Target, the CRISPR-associated endonuclease Cas6f/Csy4 from Pectobacterium atrosepticum: MDHYIDIRVQPDPEFTASQLLNALFAKLHRVLGQLANGKIGISFPEVGKTLGECLRLHGTEDALSTLEKTSWLKGLRDYTQVSECKVVPNGVKFRTVRRVQLKSSAERLRRRSVSKGWLTAAEAAARIPDAVEKRSALPFVQIKSLSNGQMFFVFVEHGPLQNAPTAGRFSSYGLSTEATVPWF

Starting binder, a nanobody (VHH): QVQLVESGGALVQPGGSLRLSCAASGFSVLDYGMSWYRQAPGKEREWVAAIDARIPVLSYEDSVKGRFTISRDDARNTVYLQMNSLKPEDTAVYYCARREKIVGRWIYYWGQGTQVTVSS

This is the structural model for those sequences.
Amino acid sequence: MDHYIDIRVQPDPEFTASQLLNALFAKLHRVLGQLANGKIGISFPEVGKTLGECLRLHGTEDALSTLEKTSWLKGLRDYTQVSECKVVPNGVKFRTVRRVQLKSSAERLRRRSVSKGWLTAAEAAARIPDAVEKRSALPFVQIKSLSNGQMFFVFVEHGPLQNAPTAGRFSSYGLSTEATVPWF
Amino acid sequence: QVQLVESGGALVQPGGSLRLSCAASGFSVLDYGMSWYRQAPGKEREWVAAIDARIPVLSYEDSVKGRFTISRDDARNTVYLQMNSLKPEDTAVYYCARREKIVGRWIYYWGQGTQVTVSS
Repeated sequence: MDHYIDIRVQPDPEFTASQLLNALFAKLHRVLGQLANGKIGISFPEVGKTLGECLRLHGTEDALSTLEKTSWLKGLRDYTQVSECKVVPNGVKFRTVRRVQLKSSAERLRRRSVSKGWLTAAEAAARIPDAVEKRSALPFVQIKSLSNGQMFFVFVEHGPLQNAPTAGRFSSYGLSTEATVPWF
Repeated sequence: QVQLVESGGALVQPGGSLRLSCAASGFSVLDYGMSWYRQAPGKEREWVAAIDARIPVLSYEDSVKGRFTISRDDARNTVYLQMNSLKPEDTAVYYCARREKIVGRWIYYWGQGTQVTVSS
């Protein structure tokens, strides 16, 4: 993870930053699924209440070059600015960037309540609905499922900073629960 | 060579529906951003809805969300605006637009417009 590329969406009155970032993320997900090499991670350096306007790709120079050669972004050229492939600065920290599934959290709580004997399954469904899932403070993208065509959310969490990197594979979303990316 | 021909504008009562059509020629609607704008008398032209085949979402101005639907027919090279639950404030000339980005600027090509009047 010694190189990076920044992709900045270019919002305008007709399409917002979030709509363009959703489109960008969907295209990235498709091409990372096709490559299936696990070598590309992502981060959102401008993350706050939203993911911001910049998606940062992380990898080796060769991994990023392989991605660029697919021309995966050509349909969005009017809506993006893409940096050159750059070397990661010295002295950076590291963090995971992972997907959080909030429905799974409510389902986990329901299952635990039943297994602990606190509620029946019917009571757990009534008292722990998916809407009880706490306000998601996490920013997200919304994309269409490749398998069934339905819209769904990908909630993104940037994990705590650490001094040393953790190696691993990245999903077809460019996300990982274990592998870190440089943070800067 | 590039032409955008709007049709379907009419006089309708409040709560009524209309479907506007924008027949494009000289280019493919799949290669450009397409949109509807409207202009009421004495006012500036304002954006209503956008469709771009390269972006997997449709976009709407807030006051028309849930009432208007933009769509396209690729075989007919035509863009539509389905307008439901029409209100007097929707009265305007509706324009179809094509756009492309040249040297960092959006360049628009406009149709002639079609009049929509919502009145009792």

The site on the target comprises a loop (D12, P13, E14, F15), helical residues (Q19, L20, A23, K27, G75, L76, D78, Y79) and K144 on a strand. Below, target residues are always marked as such, and all others are the binder's. Numbering is sequential along each chain and follows no antibody scheme.

All structures and effects described here are a structural model's predictions, unverified by experiment. Each variant is built on and compared with the current lead, initially the starting binder.

Problem: L58, in CDR2, only grazes target Q19. Is complex formation favoured or disfavoured by L58I?

Solution: Favoured, by prediction, and this variant becomes the current lead. I58 still just brushes target Q19, but I55 now rests against target L76. The β-branched side chain may help by adjusting the shape of CDR2.

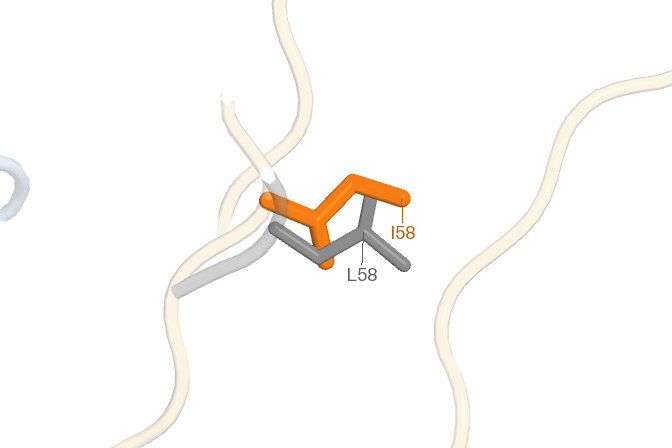
L58I, with the old side chain gray and the new one orange; target residues, blue in close-ups, are too distant to appear here. Throughout, dashed lines are the polar contacts of just the one model drawn; some don't hold up in repeat predictions, and the text doesn't count them.

Problem: Neither L30 in CDR1 nor V103 in CDR3 touches the target consistently. True or false: L30S/V103R would boost the binder's predicted affinity.

Solution: False; predicted affinity goes down. Neither new residue engages the target, yet D52, I55 and V57 lose their packing against target Y79, L76 and F15, respectively. This suggests an indirect disturbance of CDR2.

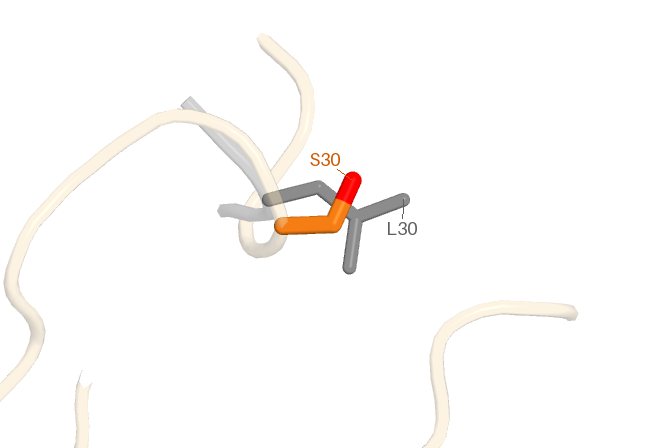
L30S, with no target residue near enough to draw.

Problem: V103 has no stable partner on the target. Does V103R alone make this binder stickier?

Solution: No, it is modelled as about equally sticky and is not kept. R103 finds no partner either, and packing is both gained and lost elsewhere. The previous setback therefore seems to involve L30S, alone or in combination.

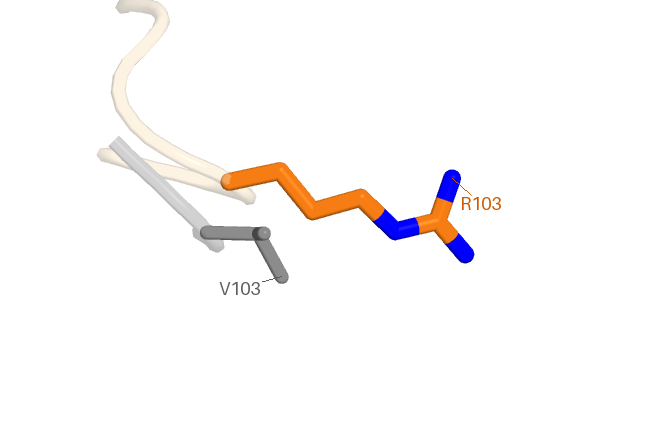
V103R, with no target residue in range.

Problem: M34 in CDR1 and I107 in CDR3 make no lasting target contact. Report the expected binding outcome of M34L/I107Y relative to the current lead.

Solution: Likely comparable, so the lead stands. Neither replacement engages the target, which probably explains the lack of effect.

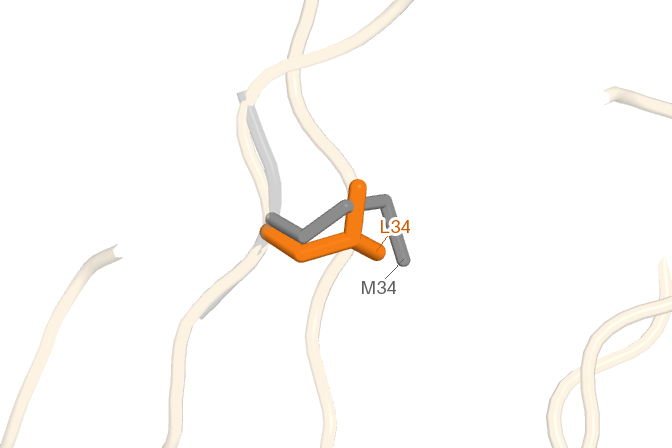
M34L, with no target residue close by.

Problem: R54, in CDR2, lies against target G75 and forms a salt bridge with target D78. Would the R54A variant hurt the binder's grip?

Solution: Yes, it is predicted to weaken binding. A54 still meets target G75, but the salt bridge is gone and I55 moves off target L76. A methyl group has neither the reach nor the charge to pair with aspartate, a likely cause of the loss.

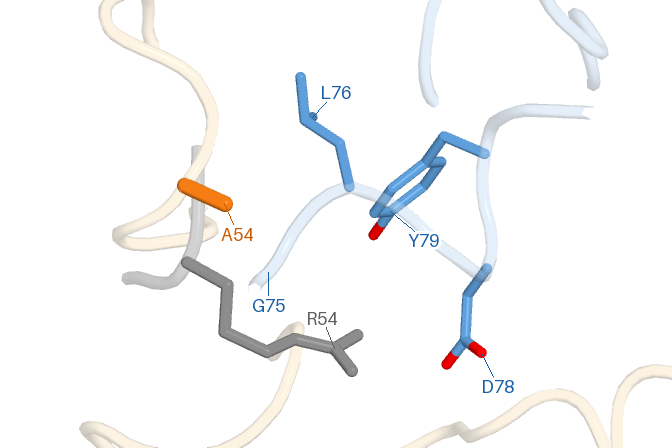
R54A with target G75, L76, D78 and Y79.

Problem: W106, in CDR3, leans on target D78 and Y79. Is complex formation favoured or disfavoured by W106N?

Solution: Disfavoured in the model. N106 gives up both contacts and only skims target D12 and P13, while CDR2 also loses some packing. A small polar amide probably cannot replace the broad face of the indole ring.

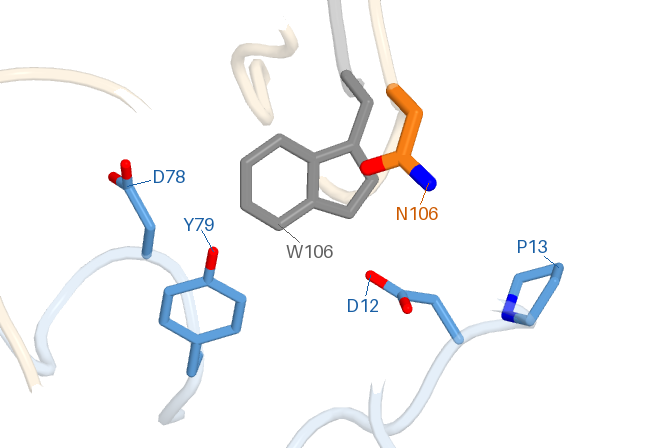
W106N with target D12, P13, D78 and Y79.

Problem: R54G removes the side chain that pairs with target D78 beside target G75. True or false: this would boost predicted affinity.

Solution: False; predicted affinity falls steeply. G54 makes only glancing contact with target K27, K74 and G75, and S35 loses its hydrogen bond to target E14. Beyond forfeiting the salt bridge, glycine may leave the loop too flexible.

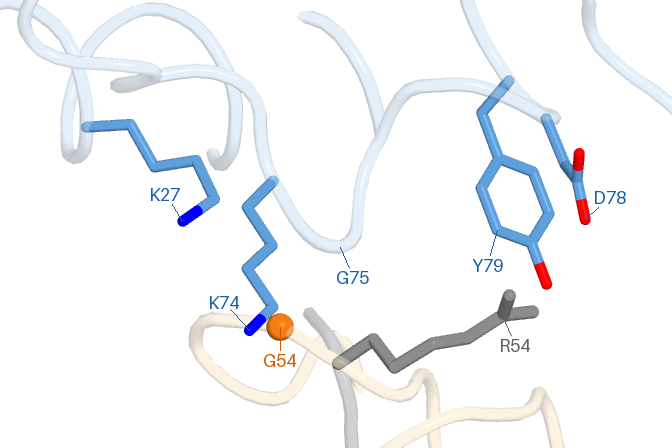
R54G with target K27, K74, G75, D78 and Y79.

Problem: In CDR1, L30 has no regular target contact and G33 grazes target Y79. Does L30S/G33A make this binder stickier?

Solution: Yes, it is predicted to be stickier, and both substitutions join L58I in the current lead. S30 remains unengaged and A33 still only grazes target Y79. Elsewhere, backbone hydrogen bonds link R54 to target K27 and I58 to target Q19, and Y37 settles against target E14, although I55 and P56 lose some packing. Alanine may steady the backbone, but G33A is not tested alone and cannot take the credit.

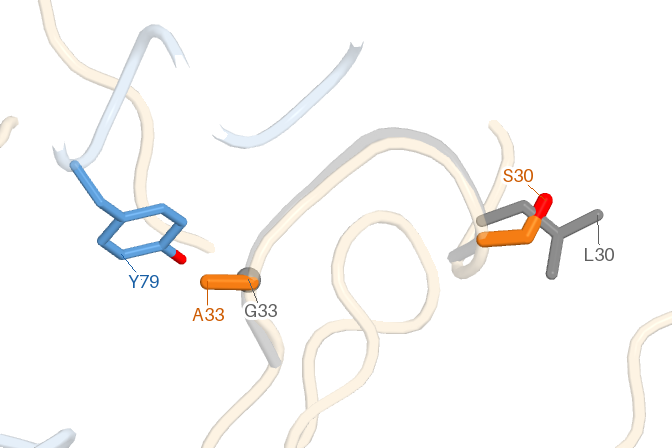
G33A and L30S with target Y79.

Problem: V57, in CDR2, sits against target F15 and Q19, while V103 has no steady partner. Report the expected binding outcome of V57T/V103R.

Solution: Likely comparable to the current lead, which stays. T57 keeps the contact with target F15 but not target Q19, and R103 remains unengaged. Threonine's valine-like shape may be enough here.

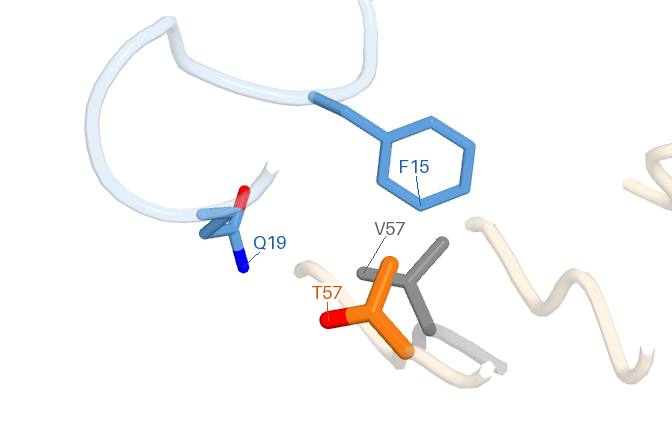
V57T with target F15 and Q19.

Problem: R54 contacts target K27, G75 and D78, and its neighbour I55 nestles against target K27, L76 and Y79. Would the R54L/I55Y variant hurt the binder's grip?

Solution: Yes, computed binding weakens greatly, and the binder shifts on the target. L54 lies against target A23 and K27, Y55 merely brushes target K144, and D52 lets go of target Y79. A new salt bridge from D31 to target K74 does not make up the difference. Lost charge at 54 and added bulk at 55 could both contribute.

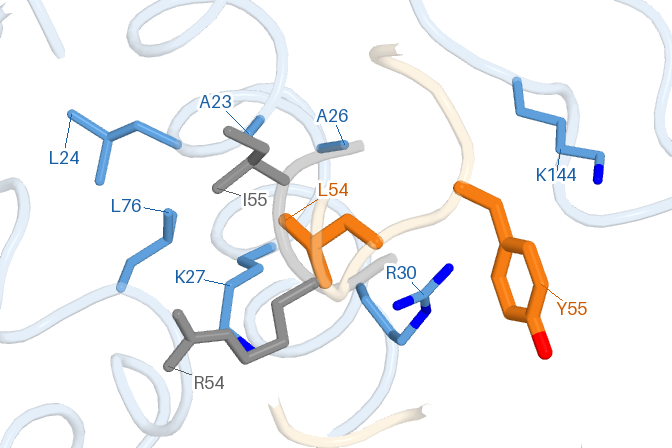
R54L/I55Y, with the old binder overlaid on the new pose, beside target A23, L24, A26, K27, R30, L76 and K144.

Problem: Y108, in CDR3, lightly touches target P13 and E14 in the current lead. Is complex formation favoured or disfavoured by Y108N?

Solution: Neither; predicted formation is essentially unaffected, and the lead is unchanged. N108 has no persistent contact, Y37 loses its packing against target E14, and S59 its hydrogen bond to target Q19. The ring at 108 appears dispensable.

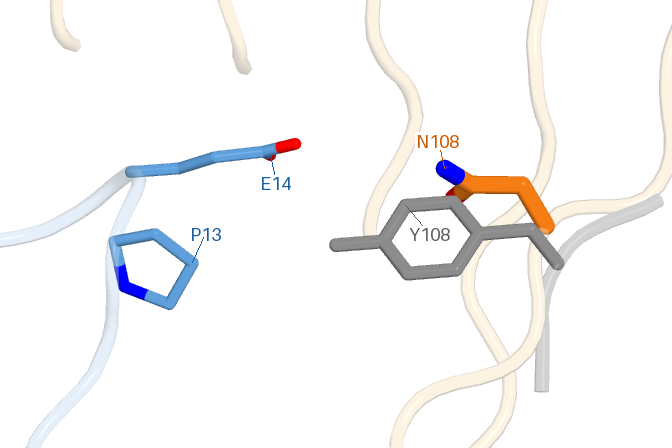
Y108N with target P13 and E14.

Problem: S35, in CDR1, hydrogen-bonds to target E14, and R54 engages target K27, G75 and D78. True or false: S35I/R54Y would boost predicted affinity.

Solution: False; modelled affinity drops sharply. I35 touches target E14 but has no hydroxyl to offer it. Y54 keeps the contacts with target K27 and G75 but forms no salt bridge. Each substitution removes a polar partner from an acidic group, so either could be costly.

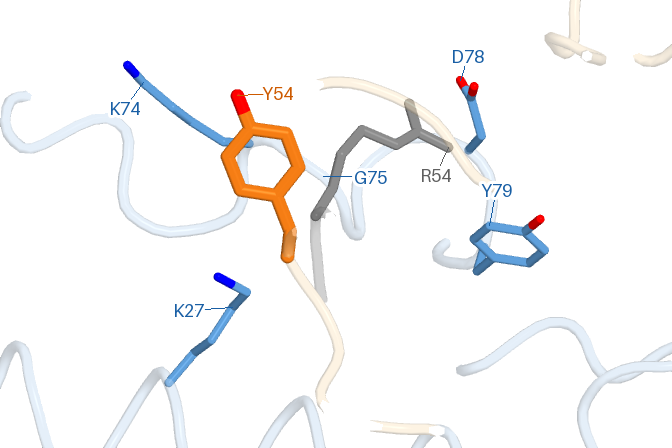
R54Y with target K27, K74, G75, D78 and Y79.

Problem: R99, in CDR3, forms salt bridges with target D12 and E14. Does R99K make this binder stickier?

Solution: No, it is predicted to be less sticky. K99 keeps both bridges, but target E14 loses its hydrogen bond from S35 and its packing with Y37. Charge alone seems insufficient: arginine's flat guanidinium group may hold the glutamate in a better position for its other partners.

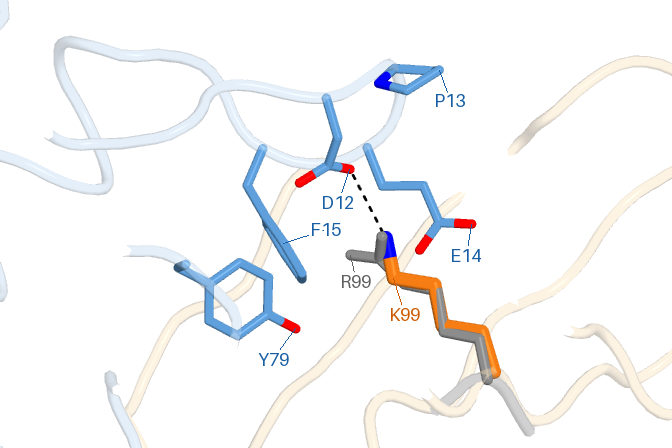
R99K with target D12, P13, E14, F15 and Y79.

Problem: A53, in CDR2, has no consistent target contact, while R54 meets target K27, G75 and D78. Report the expected binding outcome of A53G/R54A.

Solution: Likely slightly impaired relative to the current lead. G53 stays unengaged, and A54 retains only the backbone hydrogen bond to target K27. The missing salt bridge is a plausible cost, though the contacts do not explain why the penalty is mild.

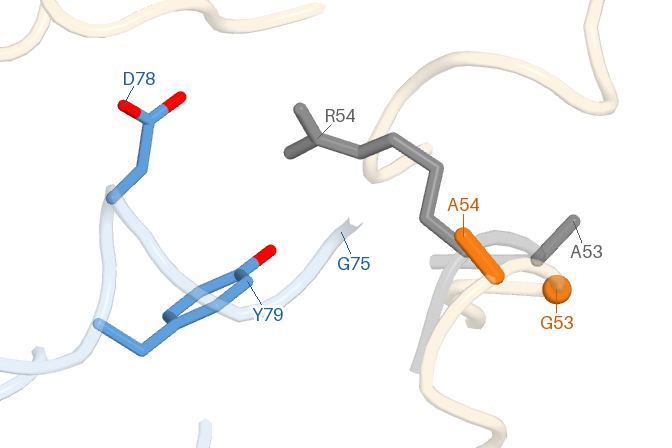
R54A and A53G with target G75, D78 and Y79.

Problem: I107 lacks a stable target partner, whereas R54 has target K27, G75 and D78. Would the R54A/I107V variant hurt the binder's grip?

Solution: Yes, binding is expected to weaken. V107 adds no contact, and A54 again keeps just its backbone bond to target K27. Since R54A alone is unfavourable in an earlier lead, it is the likelier cause.

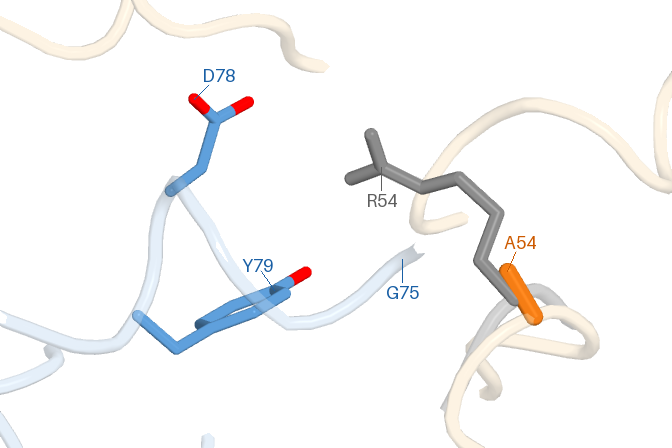
R54A with target G75, D78 and Y79.

Problem: S59, in CDR2, hydrogen-bonds to the backbone of target E14 and to target Q19, and rests against target F15. Is complex formation favoured or disfavoured by S59L?

Solution: Disfavoured, according to the prediction. L59 touches target F15 and Q19 but makes neither hydrogen bond, and A50 loses contact with target E14. This spot apparently suits a small hydroxyl better than a larger hydrocarbon.

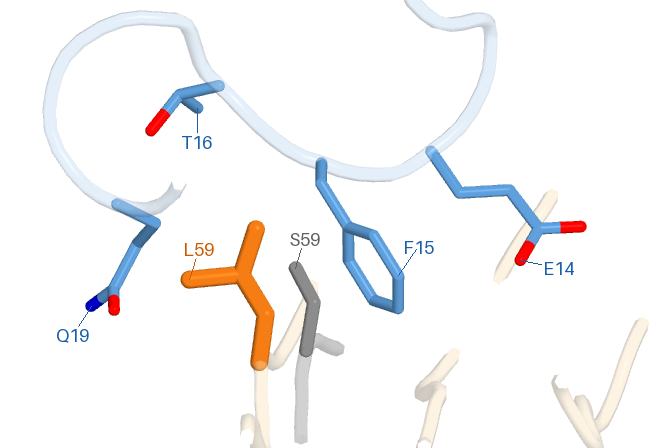
S59L with target E14, F15, T16 and Q19.

Problem: P56, in CDR2, has no lasting target contact in the current lead. True or false: P56D would boost predicted affinity.

Solution: True, predicted affinity goes up, and P56D is carried into the current lead. D56 forms a salt bridge with target K144 while the other contacts hold. The gain probably comes from giving an idle position a charge that complements the nearby lysine.

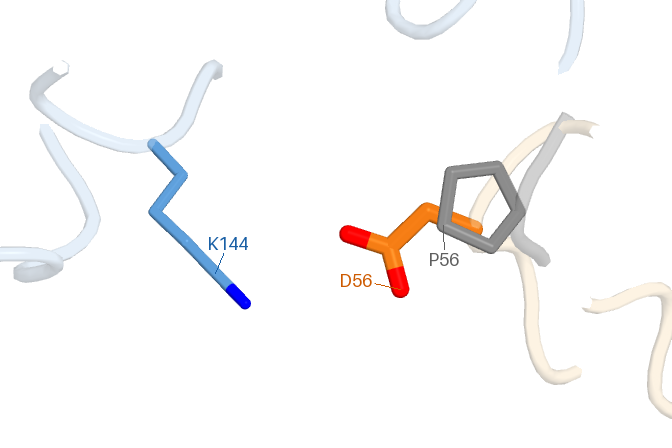
P56D with target K144.

Problem: A33 makes only marginal contact with target Y79. Does A33I make this binder stickier?

Solution: No, it is about equally sticky in the model, and alanine stays. I33 presses against target F15 and Y79, and I55 gains contact with target A23 and K27, but W106 parts from target Y79. The gains and the loss may cancel.

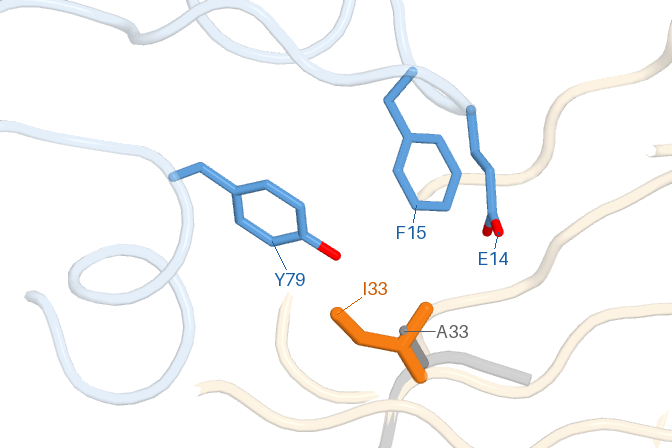
A33I with target E14, F15 and Y79.

Problem: R54 touches target K27 and G75 and pairs with target D78, while Y108 skims target P13 and E14. Report the expected binding outcome of R54Y/Y108K.

Solution: Likely severely impaired relative to the current lead. Y54 keeps the backbone bond to target K27 and lies against target K74 and G75, but the salt bridge disappears. K108 only brushes target E14, and V57 and I58 lose contacts with target Q19. Earlier variants cast suspicion on position 54, although this pair does not separate the two effects.

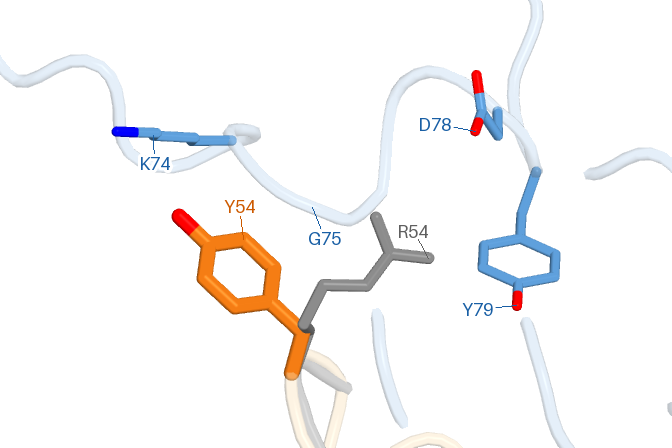
R54Y with target K74, G75, D78 and Y79.

The best design overall carries L30S/G33A/P56D/L58I. It is predicted to bind far better than the starting binder, and its interface is modelled with confidence.

Its sequence: QVQLVESGGALVQPGGSLRLSCAASGFSVSDYAMSWYRQAPGKEREWVAAIDARIDVISYEDSVKGRFTISRDDARNTVYLQMNSLKPEDTAVYYCARREKIVGRWIYYWGQGTQVTVSS

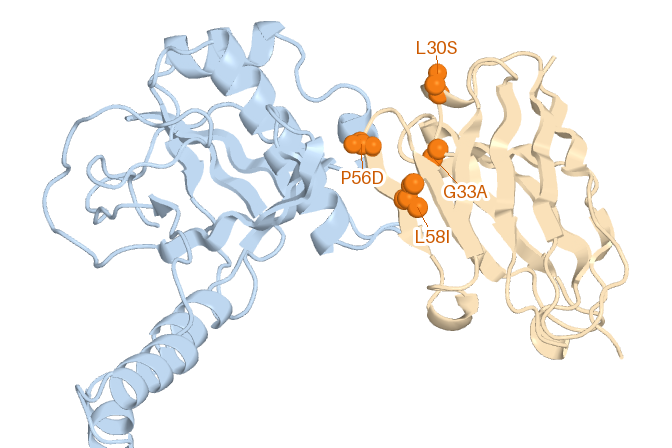
The whole final complex, with the target pale blue, the binder pale orange and the side chains that differ from the start as orange spheres.

The predictions favour a binder that meets this target's charges with well-placed opposite ones: arginine at 54 for target D78, arginine rather than lysine at 99 for target D12 and E14, and aspartate at 56 for target K144. Around target E14, the favoured design offers hydrogen bonds from S35, Y37 and S59, with W47 and A50 packed alongside.

Target F15, L76 and Y79 provide a more hydrophobic surface, covered by A50, D52, I55, V57 and the large aromatic ring of W106, with D52 also hydrogen-bonding to target Y79. Isoleucine is preferred to leucine at 58, and S30 with A33 is favoured as a pair, probably through indirect effects. Positions 34, 57, 103, 107 and 108 each tolerate some change without predicted benefit.

Above all, the predictions argue against replacing R54, since every variant lacking it fares worse, by margins from slight to large. They also discourage shrinking W106 to a small polar residue, trading the hydroxyl of S59 for hydrophobic bulk, and assuming that extra packing, as at position 33, must improve predicted binding.